Side-chain preferences of an antibody Fv against a phosphopantetheine binding protein

The binder covers one face of a helix, and the loops beside it, on a phosphopantetheine binding protein from Actinomycetes. The helix presents aromatic and aliphatic side chains, while the loop leading into it is acidic. Nothing here has been assayed: all structures and effects on binding are computed.

Target sequence: MITLENVKGIMTECLSTRDGPVTIDLDSPIEIDSFTLVWILHLLEERHNIEIAPEQSDFPSLMSVRDLHGYLAENFPDRVSLEG

Starting Fv: VH: DVQLQESGPSLVKPSQTLSLTCSVTGDTSDFSFWSWIRKFPGNRLEYMGYVFGSSITLYNPSLKSRISITRDTSKNQYYLDLNSVTTEDTATYYCANDATLYWGQGTLVTVSA VL: DIVLTQSPATLSVTPGNSVSLSCRASQSVGSNLHWYQQKSHESPRLLIKAASTLESGIPSRFSGSGSGTDFTLSINSVETEDFGMYFCQQTKAFPPTFGGGTKLEIK

Co-folded model of the target and the binder:
């Protein structure tokens, strides 16, 4: 079950590797480009068995941790914890 | 720091396969984008594609099925194969890491009969 | 593909003066627009990432602005080492695309 903190951890890891150490909060929108998105989706699949095809995703370039977690809750409800 | 160096032939005949190697030194991650980019005469740049990690690839549709990018993590190298080249494939070829953050020096490849 | 149009193609300037280079995208790229410098016989060097973030080690006379479709690279008090080619690149959508470049040359 993927938690809000798991999503935060994945987004922080992907951004930190590209941009150096970052701290993000749950609600502030973050700019996500096409490469960062691919990385985030890969970690979601690898760690939480959530498969989202990059070419079929329609994610906005600005999204928060909570936005991504909410998308996962709506589209993969048996894989998401509402614990936050 | 990551350093990238292209190697391969400088002259390829039409209809042959262009094969290039990118040798990588420095800190590397299995979760990096290993890209090829080319610059045509006249300064037009084209992103060719990447391998992410060890085997996840995405290619520019403009290259159709002619392109293959592969990686050998044990040698810290990744490769470009471009099939059925024509004179229009004459360009300086660059390898690049992490979605264009670090670029190699570039190698000029001429396609000529 | 998202087309990036850079203008002017060539910009002649006397050292010490300031210049602005334009990059226009055919559709919104948000802030996913990056600026590179390429001097003769060198690889491209990242100057500005995400429209306005100055890359470490790049002089503060370089700055970037804009979002969506209209972007500007500004160089205050151009120095002789600044002459060369400047490219914009978008990474919002795959494939990443580049502008045609602006050549900055001595007047």
């Amino acid at each position: 079950m993927i938690t809000l903190e798991n999503v935060k951890g994945i987004m922080t890891e992907c951004l930190s590797t590209r941009d150096g150490p970052v701290t993000i909060d749950l609600d502030s929108p973050i700019e996500i480009d096409s490469f960062t998105l691919v990385w985030i989706l890969h970690l979601l699949e690898e760690r939480h068995n959530i498969e989202i095809a990059p070419e079929q995703s329609d994610f906005p370039s600005l999204m928060s941790v909570r936005d991504l977690h909410g998308y996962l809750a709506e589209n993969f409800p048996d894989r998401v914890s509402l614990e936050g | 720091d990551v350093q990238l160096q292209e190697s391969g032939p400088s002259l390829v005949k039409p209809s042959q396969t262009l094969s290039l190697t990118c040798s990588v030194t420095g800190d590397t991650s299995d979760f990096s984008f290993w890209s090829w980019i080319r610059k045509f005469p006249g300064n037009r740049l084209e992103y060719m594609g990447y391998v992410f990690g060890s085997s996840i690839t995405l290619y520019n549709p403009s290259l159709k099925s002619r392109i293959s990018i592969t990686r050998d993590t044990s040698k810290n190298q990744y490769y470009l194969d471009l099939n059925s080249v024509t004179t229009e494939d004459t360009a300086t070829y660059y390898c690049a890491n992490d979605a264009t953050l670090y670029w190699g020096q570039g190698t000029l490849v001429t396609v000529s009969a | 593909d998202i087309v990036l149009t850079q203008s002017p193609a060539t910009l002649s300037v006397t050292p010490g003066n300031s210049v602005s280079l334009s990059c226009r995208a055919s559709q919104s790229v948000g802030s996913n627009l990056h600026w590179y410098q390429q001097k003769s016989h060198e690889s491209p060097r990242l100057l500005i990432k995400a429209a306005s973030t100055l890359e470490s080690g790049i002089p503060s006379r370089f700055s970037g602005s804009g979002s969506g479709t209209d972007f500007t690279l500004s160089i205050n008090s151009v120095e002789t080492e600044d002459f060369g080619m400047y490219f914009c690149q978008q990474t919002k959508a795959f494939p990443p695309t580049f502008g045609g470049g602006t050549k900055l040359e001595i007047k």

Residues are numbered sequentially along each chain. In the starting model, target Phe35 is surrounded by heavy-chain Phe33, Tyr47 and Tyr50 and light-chain Thr91 and Pro96. Further along the helix, heavy-chain Phe31 and Phe52 cover target Trp39 and His42. Light-chain Ser31, Asn32 and Thr91 form hydrogen bonds along the stretch from target Glu31 to Ser34. Each round applies swaps to the working design, the best so far, which is initially this Fv.

1. Heavy-chain Phe33Tyr, light-chain Asn32Phe and light-chain Lys49Arg together leave predicted stability about the same, and none is kept. In CDR-H1, the tyrosine adds hydrogen bonds to the backbone of target Phe35 and Trp39. In CDR-L1, the phenylalanine trades a hydrogen bond with target Glu31 for contact with Ile32. The framework arginine loses the lysine's marginal contact with target Arg18 and Asp19. Gains and losses may cancel.

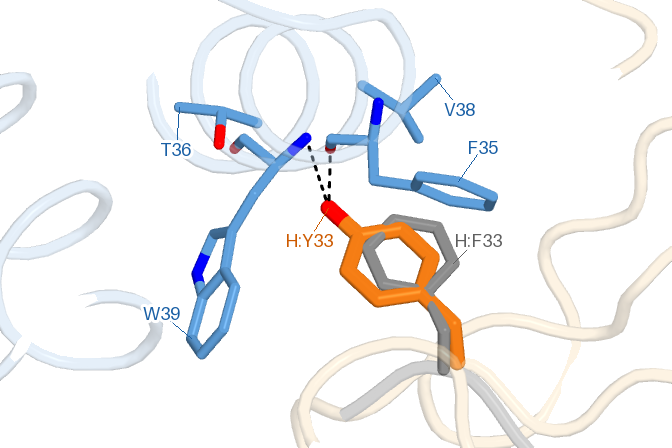
Heavy-chain Phe33Tyr, with the old side chain gray, the new one orange, and target Phe35, Val38 and Trp39 blue. The close-ups each come from a single predicted structure, whose polar contacts are dashed; the discussion ignores those that don't recur across predictions.

2. Heavy-chain Phe33Tyr and Tyr50Lys, combined with light-chain Ser31Asp, are predicted to destabilize the complex severely and are discarded. The variant cannot be placed reliably, so only the old contacts offer clues. Lysine removes a CDR-H2 ring from target Phe35, and aspartate puts a negative charge near target Glu31. Either could be costly.

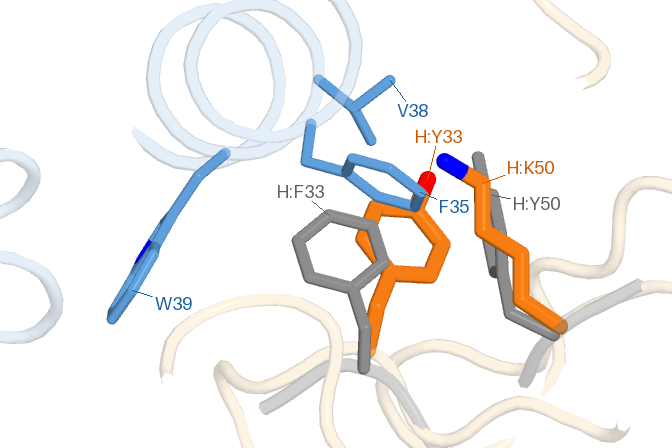
Heavy-chain Phe33Tyr and Tyr50Lys, overlaid on the earlier pose, with target Phe35, Val38 and Trp39.

3. Light-chain Asn32Phe alone is predicted to stabilize the complex and enters the working design. The asparagine's hydrogen bond to target Glu31 disappears, but the ring lies across Glu31, Ile32 and Asp33, and light-chain Ser31 gains a side-chain bond to that same glutamate. Broader packing apparently pays when a neighbour satisfies the polar group. The result also suggests that the accompanying swaps in round 1 offset this benefit.

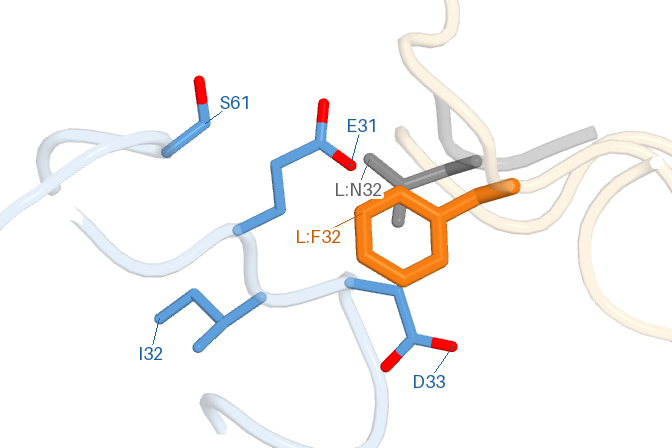
Light-chain Asn32Phe beside target Glu31, Ile32, Asp33 and Ser61.

4. With heavy-chain Phe31Tyr, predicted stability hardly moves, and the swap is set aside. This CDR-H1 ring still covers target Trp39 and His42, now also reaching Leu43 and hydrogen bonding to Glu46. The new bond may only repay the cost of taking water away from the hydroxyl and carboxylate.

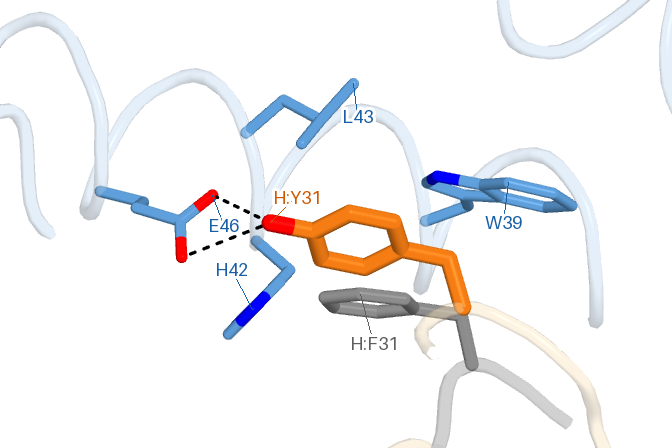
Heavy-chain Phe31Tyr with target Trp39, His42, Leu43 and Glu46.

5. Pairing heavy-chain Ser29Asp with light-chain Phe32Asn is predicted to destabilize the complex, so the working design stands. Neither residue at heavy-chain position 29 has a lasting contact with the target. The restored asparagine regains its bond to target Glu31 but packs only against Asp33, and light-chain Ser31 loses its side-chain bond. Given round 3, the reversion is the likelier cause.

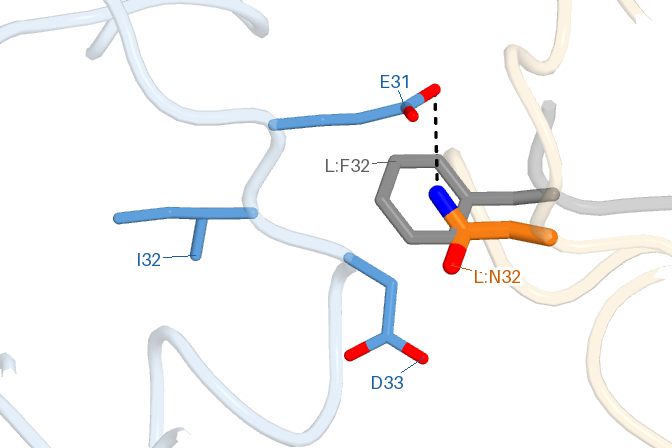
Light-chain Phe32Asn beside target Glu31, Ile32 and Asp33.

6. Light-chain Ala93Val is predicted to be neutral and is not adopted. Alanine and valine alike only graze target Ser34 from CDR-L3, so the added methyl groups seem to find little to cover.

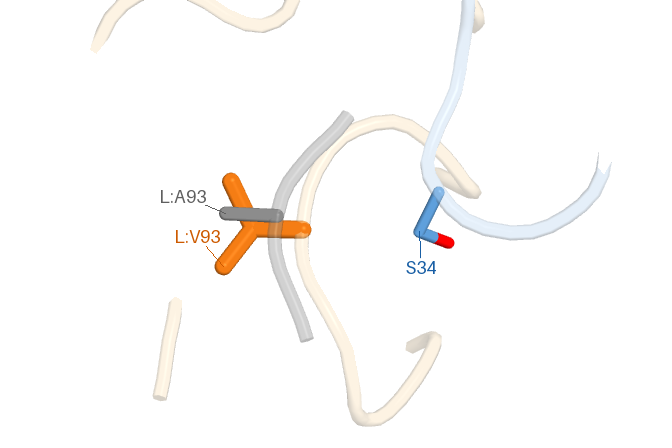
Light-chain Ala93Val near target Ser34.

7. Heavy-chain Phe52Tyr makes no appreciable difference to predicted stability, and phenylalanine stays. The CDR-H2 ring keeps target Trp39 and His42 while losing Val38. Preserving the aromatic contacts may be enough for the hydroxyl to be tolerated.

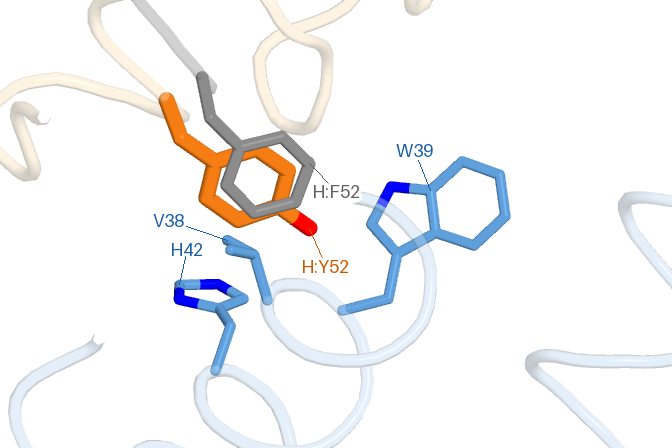
Heavy-chain Phe52Tyr with target Val38, Trp39 and His42.

8. Heavy-chain Phe52Arg is predicted to destabilize the complex and is dropped. Where the ring rests on target Val38, Trp39 and His42, arginine finds no consistent partner. Elsewhere, heavy-chain Ala99 gains contact with target Phe35, and light-chain Lys92 loses a hydrogen bond to the backbone of target Ile32. A flexible, charged side chain appears to be a poor substitute for a flat ring on this largely nonpolar patch.

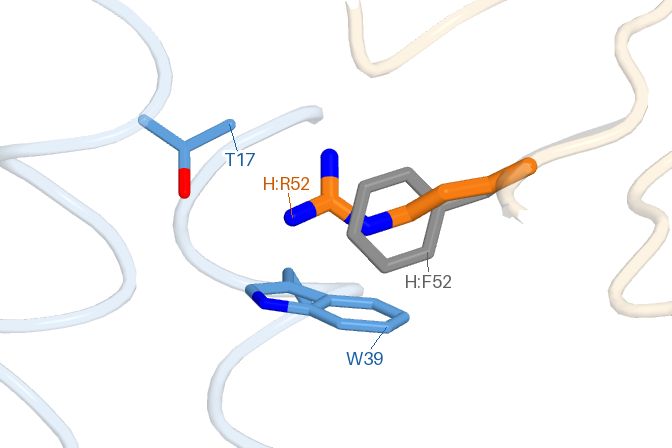
Heavy-chain Phe52Arg, with the earlier binder overlaid on the new pose, near target Thr17 and Trp39.

9. Heavy-chain Phe52Leu with light-chain Phe32Thr and Pro96Gln is predicted to destabilize the complex, and all are rejected. Leucine retains only target His42, and threonine no longer reaches target Ile32, whose backbone also loses its bond from light-chain Lys92. The CDR-L3 glutamine stays against target Phe35 and adds a hydrogen bond to Ser34. Lost ring packing plausibly outweighs that gain, though the effects cannot be separated.

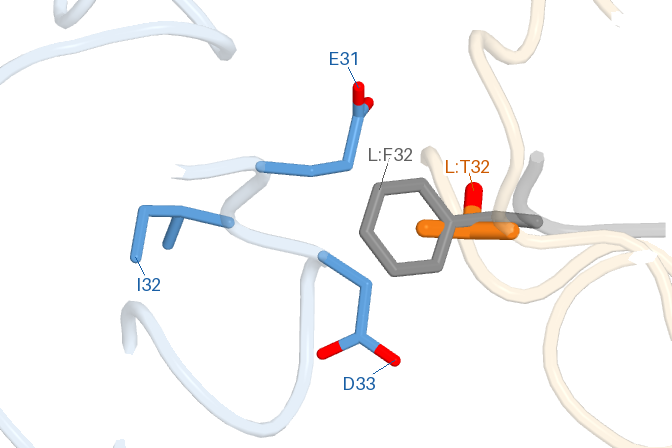
Light-chain Phe32Thr beside target Glu31, Ile32 and Asp33.

10. Light-chain Gly30Leu and Phe32Leu are together predicted to stabilize the complex, and both join the working design. Whereas glycine scarcely reaches target Glu31, the leucine replacing it packs against Glu31 and Ser61. Light-chain Leu32 keeps target Glu31 and Asp33 but gives up Ile32. Nearby, light-chain Thr91 gains packing against target Asp33, while light-chain Lys92 again loses its bond to target Ile32, which therefore seems dispensable. Spreading nonpolar contact along CDR-L1 may explain the gain, but neither swap is tested alone.

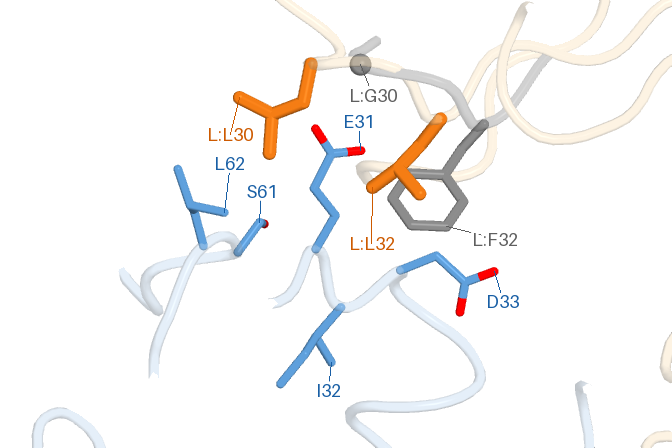
Light-chain Gly30Leu and Phe32Leu with target Glu31, Ile32, Asp33, Ser61 and Leu62.

11. Heavy-chain Phe31Tyr, applied to this new background, leaves predicted stability essentially unchanged and is not retained. Phenylalanine here touches only target Trp39, while tyrosine adds His42, Leu43 and the hydrogen bond to Glu46. As in round 4, a richer set of contacts need not mean a more stable model.

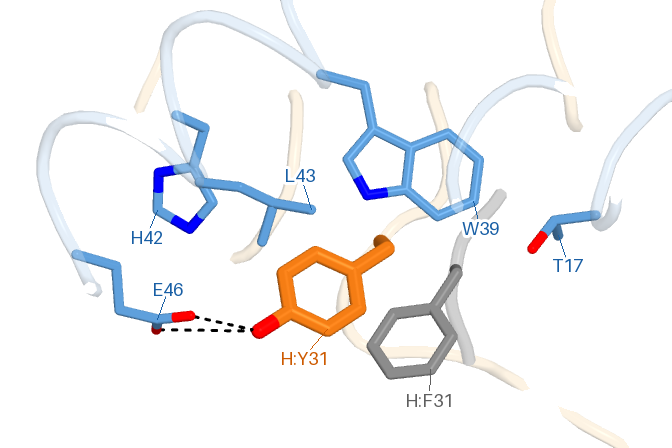
Heavy-chain Phe31Tyr among target Thr17, Trp39, His42, Leu43 and Glu46.

12. The combination of heavy-chain Ile56Pro with light-chain Leu30Phe and Ser31Arg is predicted to destabilize the complex greatly and goes no further. No dependable binding geometry emerges. Arginine replaces a serine bonded to target Glu31, and phenylalanine may crowd the space by target Glu31 and Ser61. Although the isoleucine only brushes target His42, proline could distort CDR-H2. All these explanations remain conjecture.

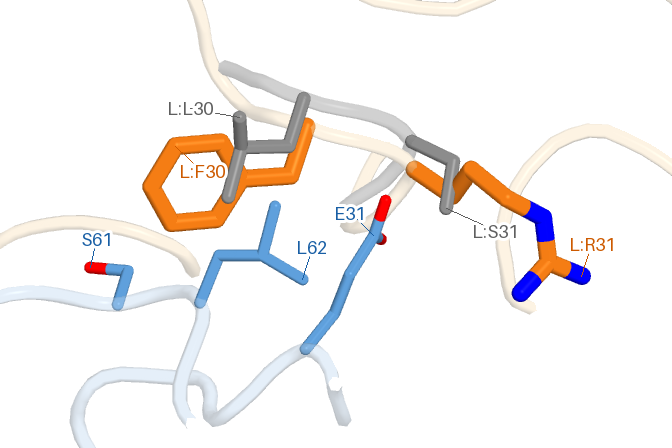
Light-chain Leu30Phe and Ser31Arg, overlaid on the earlier pose, with target Glu31, Ser61 and Leu62.

13. Light-chain Ser31Thr is predicted neither to stabilize nor to destabilize the complex, so serine remains. Threonine preserves the backbone and side-chain hydrogen bonds to target Glu31 and adds packing against it. The shared hydroxyl probably matters more than the extra methyl group.

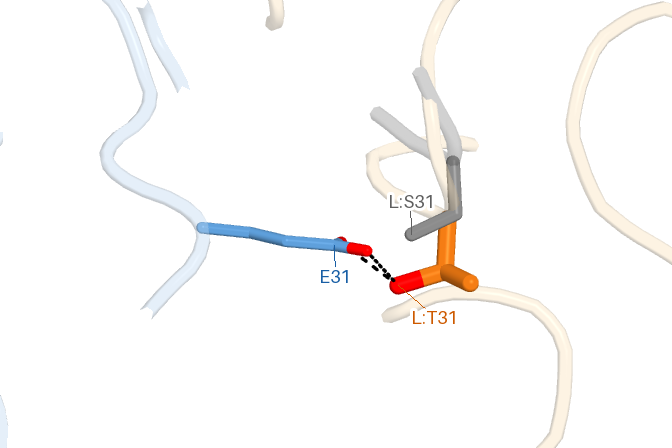
Light-chain Ser31Thr beside target Glu31.

14. Heavy-chain Phe52Trp, light-chain Ser31Leu and light-chain Leu32Ile are jointly predicted to destabilize the complex by a wide margin, leaving the working design as it is. The modelled arrangement is too uncertain to assign new contacts. Tryptophan may be too bulky against target Val38, Trp39 and His42, leucine lacks the hydroxyl that bonds to target Glu31, and β-branched isoleucine may fit differently over Glu31 and Asp33.

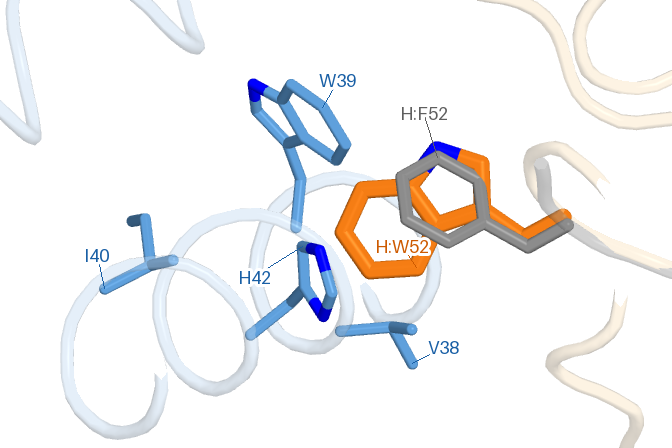
Heavy-chain Phe52Trp, overlaid on the earlier pose, with target Val38, Trp39, Ile40 and His42.

15. Heavy-chain Phe31Tyr and Ala99Asn, with light-chain Phe94Gly, are predicted to stabilize the complex and are all carried forward. Tyrosine extends the packing from target Trp39 to His42, Leu43 and Glu46, and hydrogen bonds to the glutamate. In CDR-H3, asparagine lightly touches target Thr17, Arg18 and Trp39, where alanine only skims Arg18. In CDR-L3, glycine is as peripheral to target Ser34 as phenylalanine. Since the tyrosine alone is neutral, the gain presumably requires one or both of its companions, but the contacts do not show why.

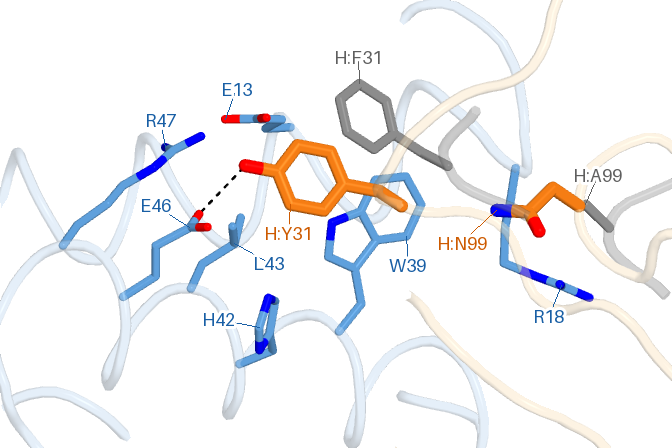
Heavy-chain Phe31Tyr and Ala99Asn with target Arg18, Trp39, His42, Leu43 and Glu46.

16. After light-chain Ala93Leu, predicted stability is much the same, and alanine is kept. Like alanine and valine, leucine makes only glancing contact with target Ser34. A hydrogen bond from light-chain Lys49 to the backbone of target Arg18 is lost without evident penalty.

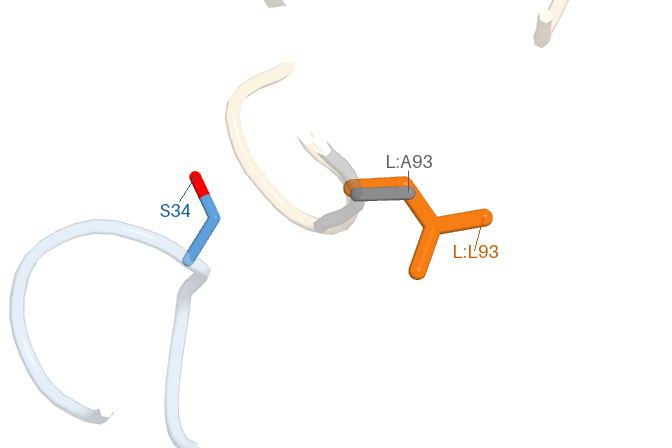
Light-chain Ala93Leu near target Ser34.

The best design overall is the one from round 15: VH: DVQLQESGPSLVKPSQTLSLTCSVTGDTSDYSFWSWIRKFPGNRLEYMGYVFGSSITLYNPSLKSRISITRDTSKNQYYLDLNSVTTEDTATYYCANDNTLYWGQGTLVTVSA VL: DIVLTQSPATLSVTPGNSVSLSCRASQSVLSLLHWYQQKSHESPRLLIKAASTLESGIPSRFSGSGSGTDFTLSINSVETEDFGMYFCQQTKAGPPTFGGGTKLEIK

It differs from the start by heavy-chain Phe31Tyr and Ala99Asn and light-chain Gly30Leu, Asn32Leu and Phe94Gly. Its complex is predicted to be far more stable than the starting one, although confidence in the modelled interface is only moderate.

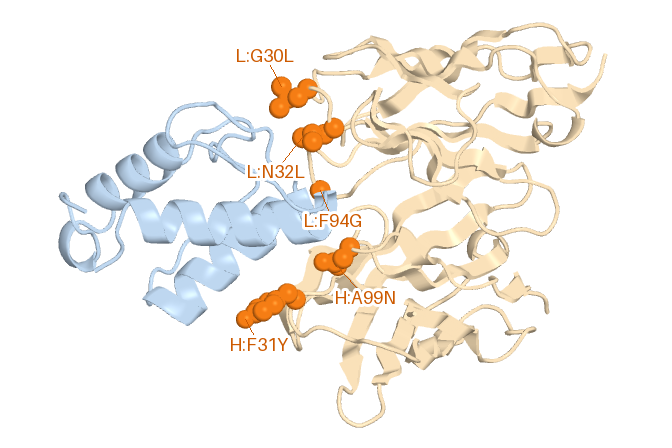
The whole final complex, with the target pale blue, the binder pale orange and the side chains that differ from the start as orange spheres.

On the target helix, the predictions favor aromatic cover. Heavy-chain Phe33, Tyr47 and Tyr50, with light-chain Thr91 and Pro96, enclose target Phe35. Phenylalanine or tyrosine at heavy-chain positions 31 and 52 suits the patch around target Trp39 and His42.

On the acidic loop, they favor nonpolar packing around a small hydrogen bond donor: leucine at light-chain position 30, serine or threonine at 31, and leucine or phenylalanine at 32, with the paired leucines faring best. In the final model, light-chain Thr91 and Lys92 also hydrogen bond to target Ser34 through their backbones, heavy-chain Asp98 does so to target Arg18, and light-chain Lys49 forms a salt bridge with target Asp19.

The predictions disfavor arginine at heavy-chain position 52 and asparagine at light-chain position 32. Charged or bulky replacements for light-chain Ser31, lysine at heavy-chain position 50, and leucine or tryptophan at heavy-chain position 52 are also suspect, though seen only alongside other swaps. Enlarging light-chain Ala93, or merely adding a hydroxyl to the rings at heavy-chain positions 31 and 52, brings no predicted gain by itself.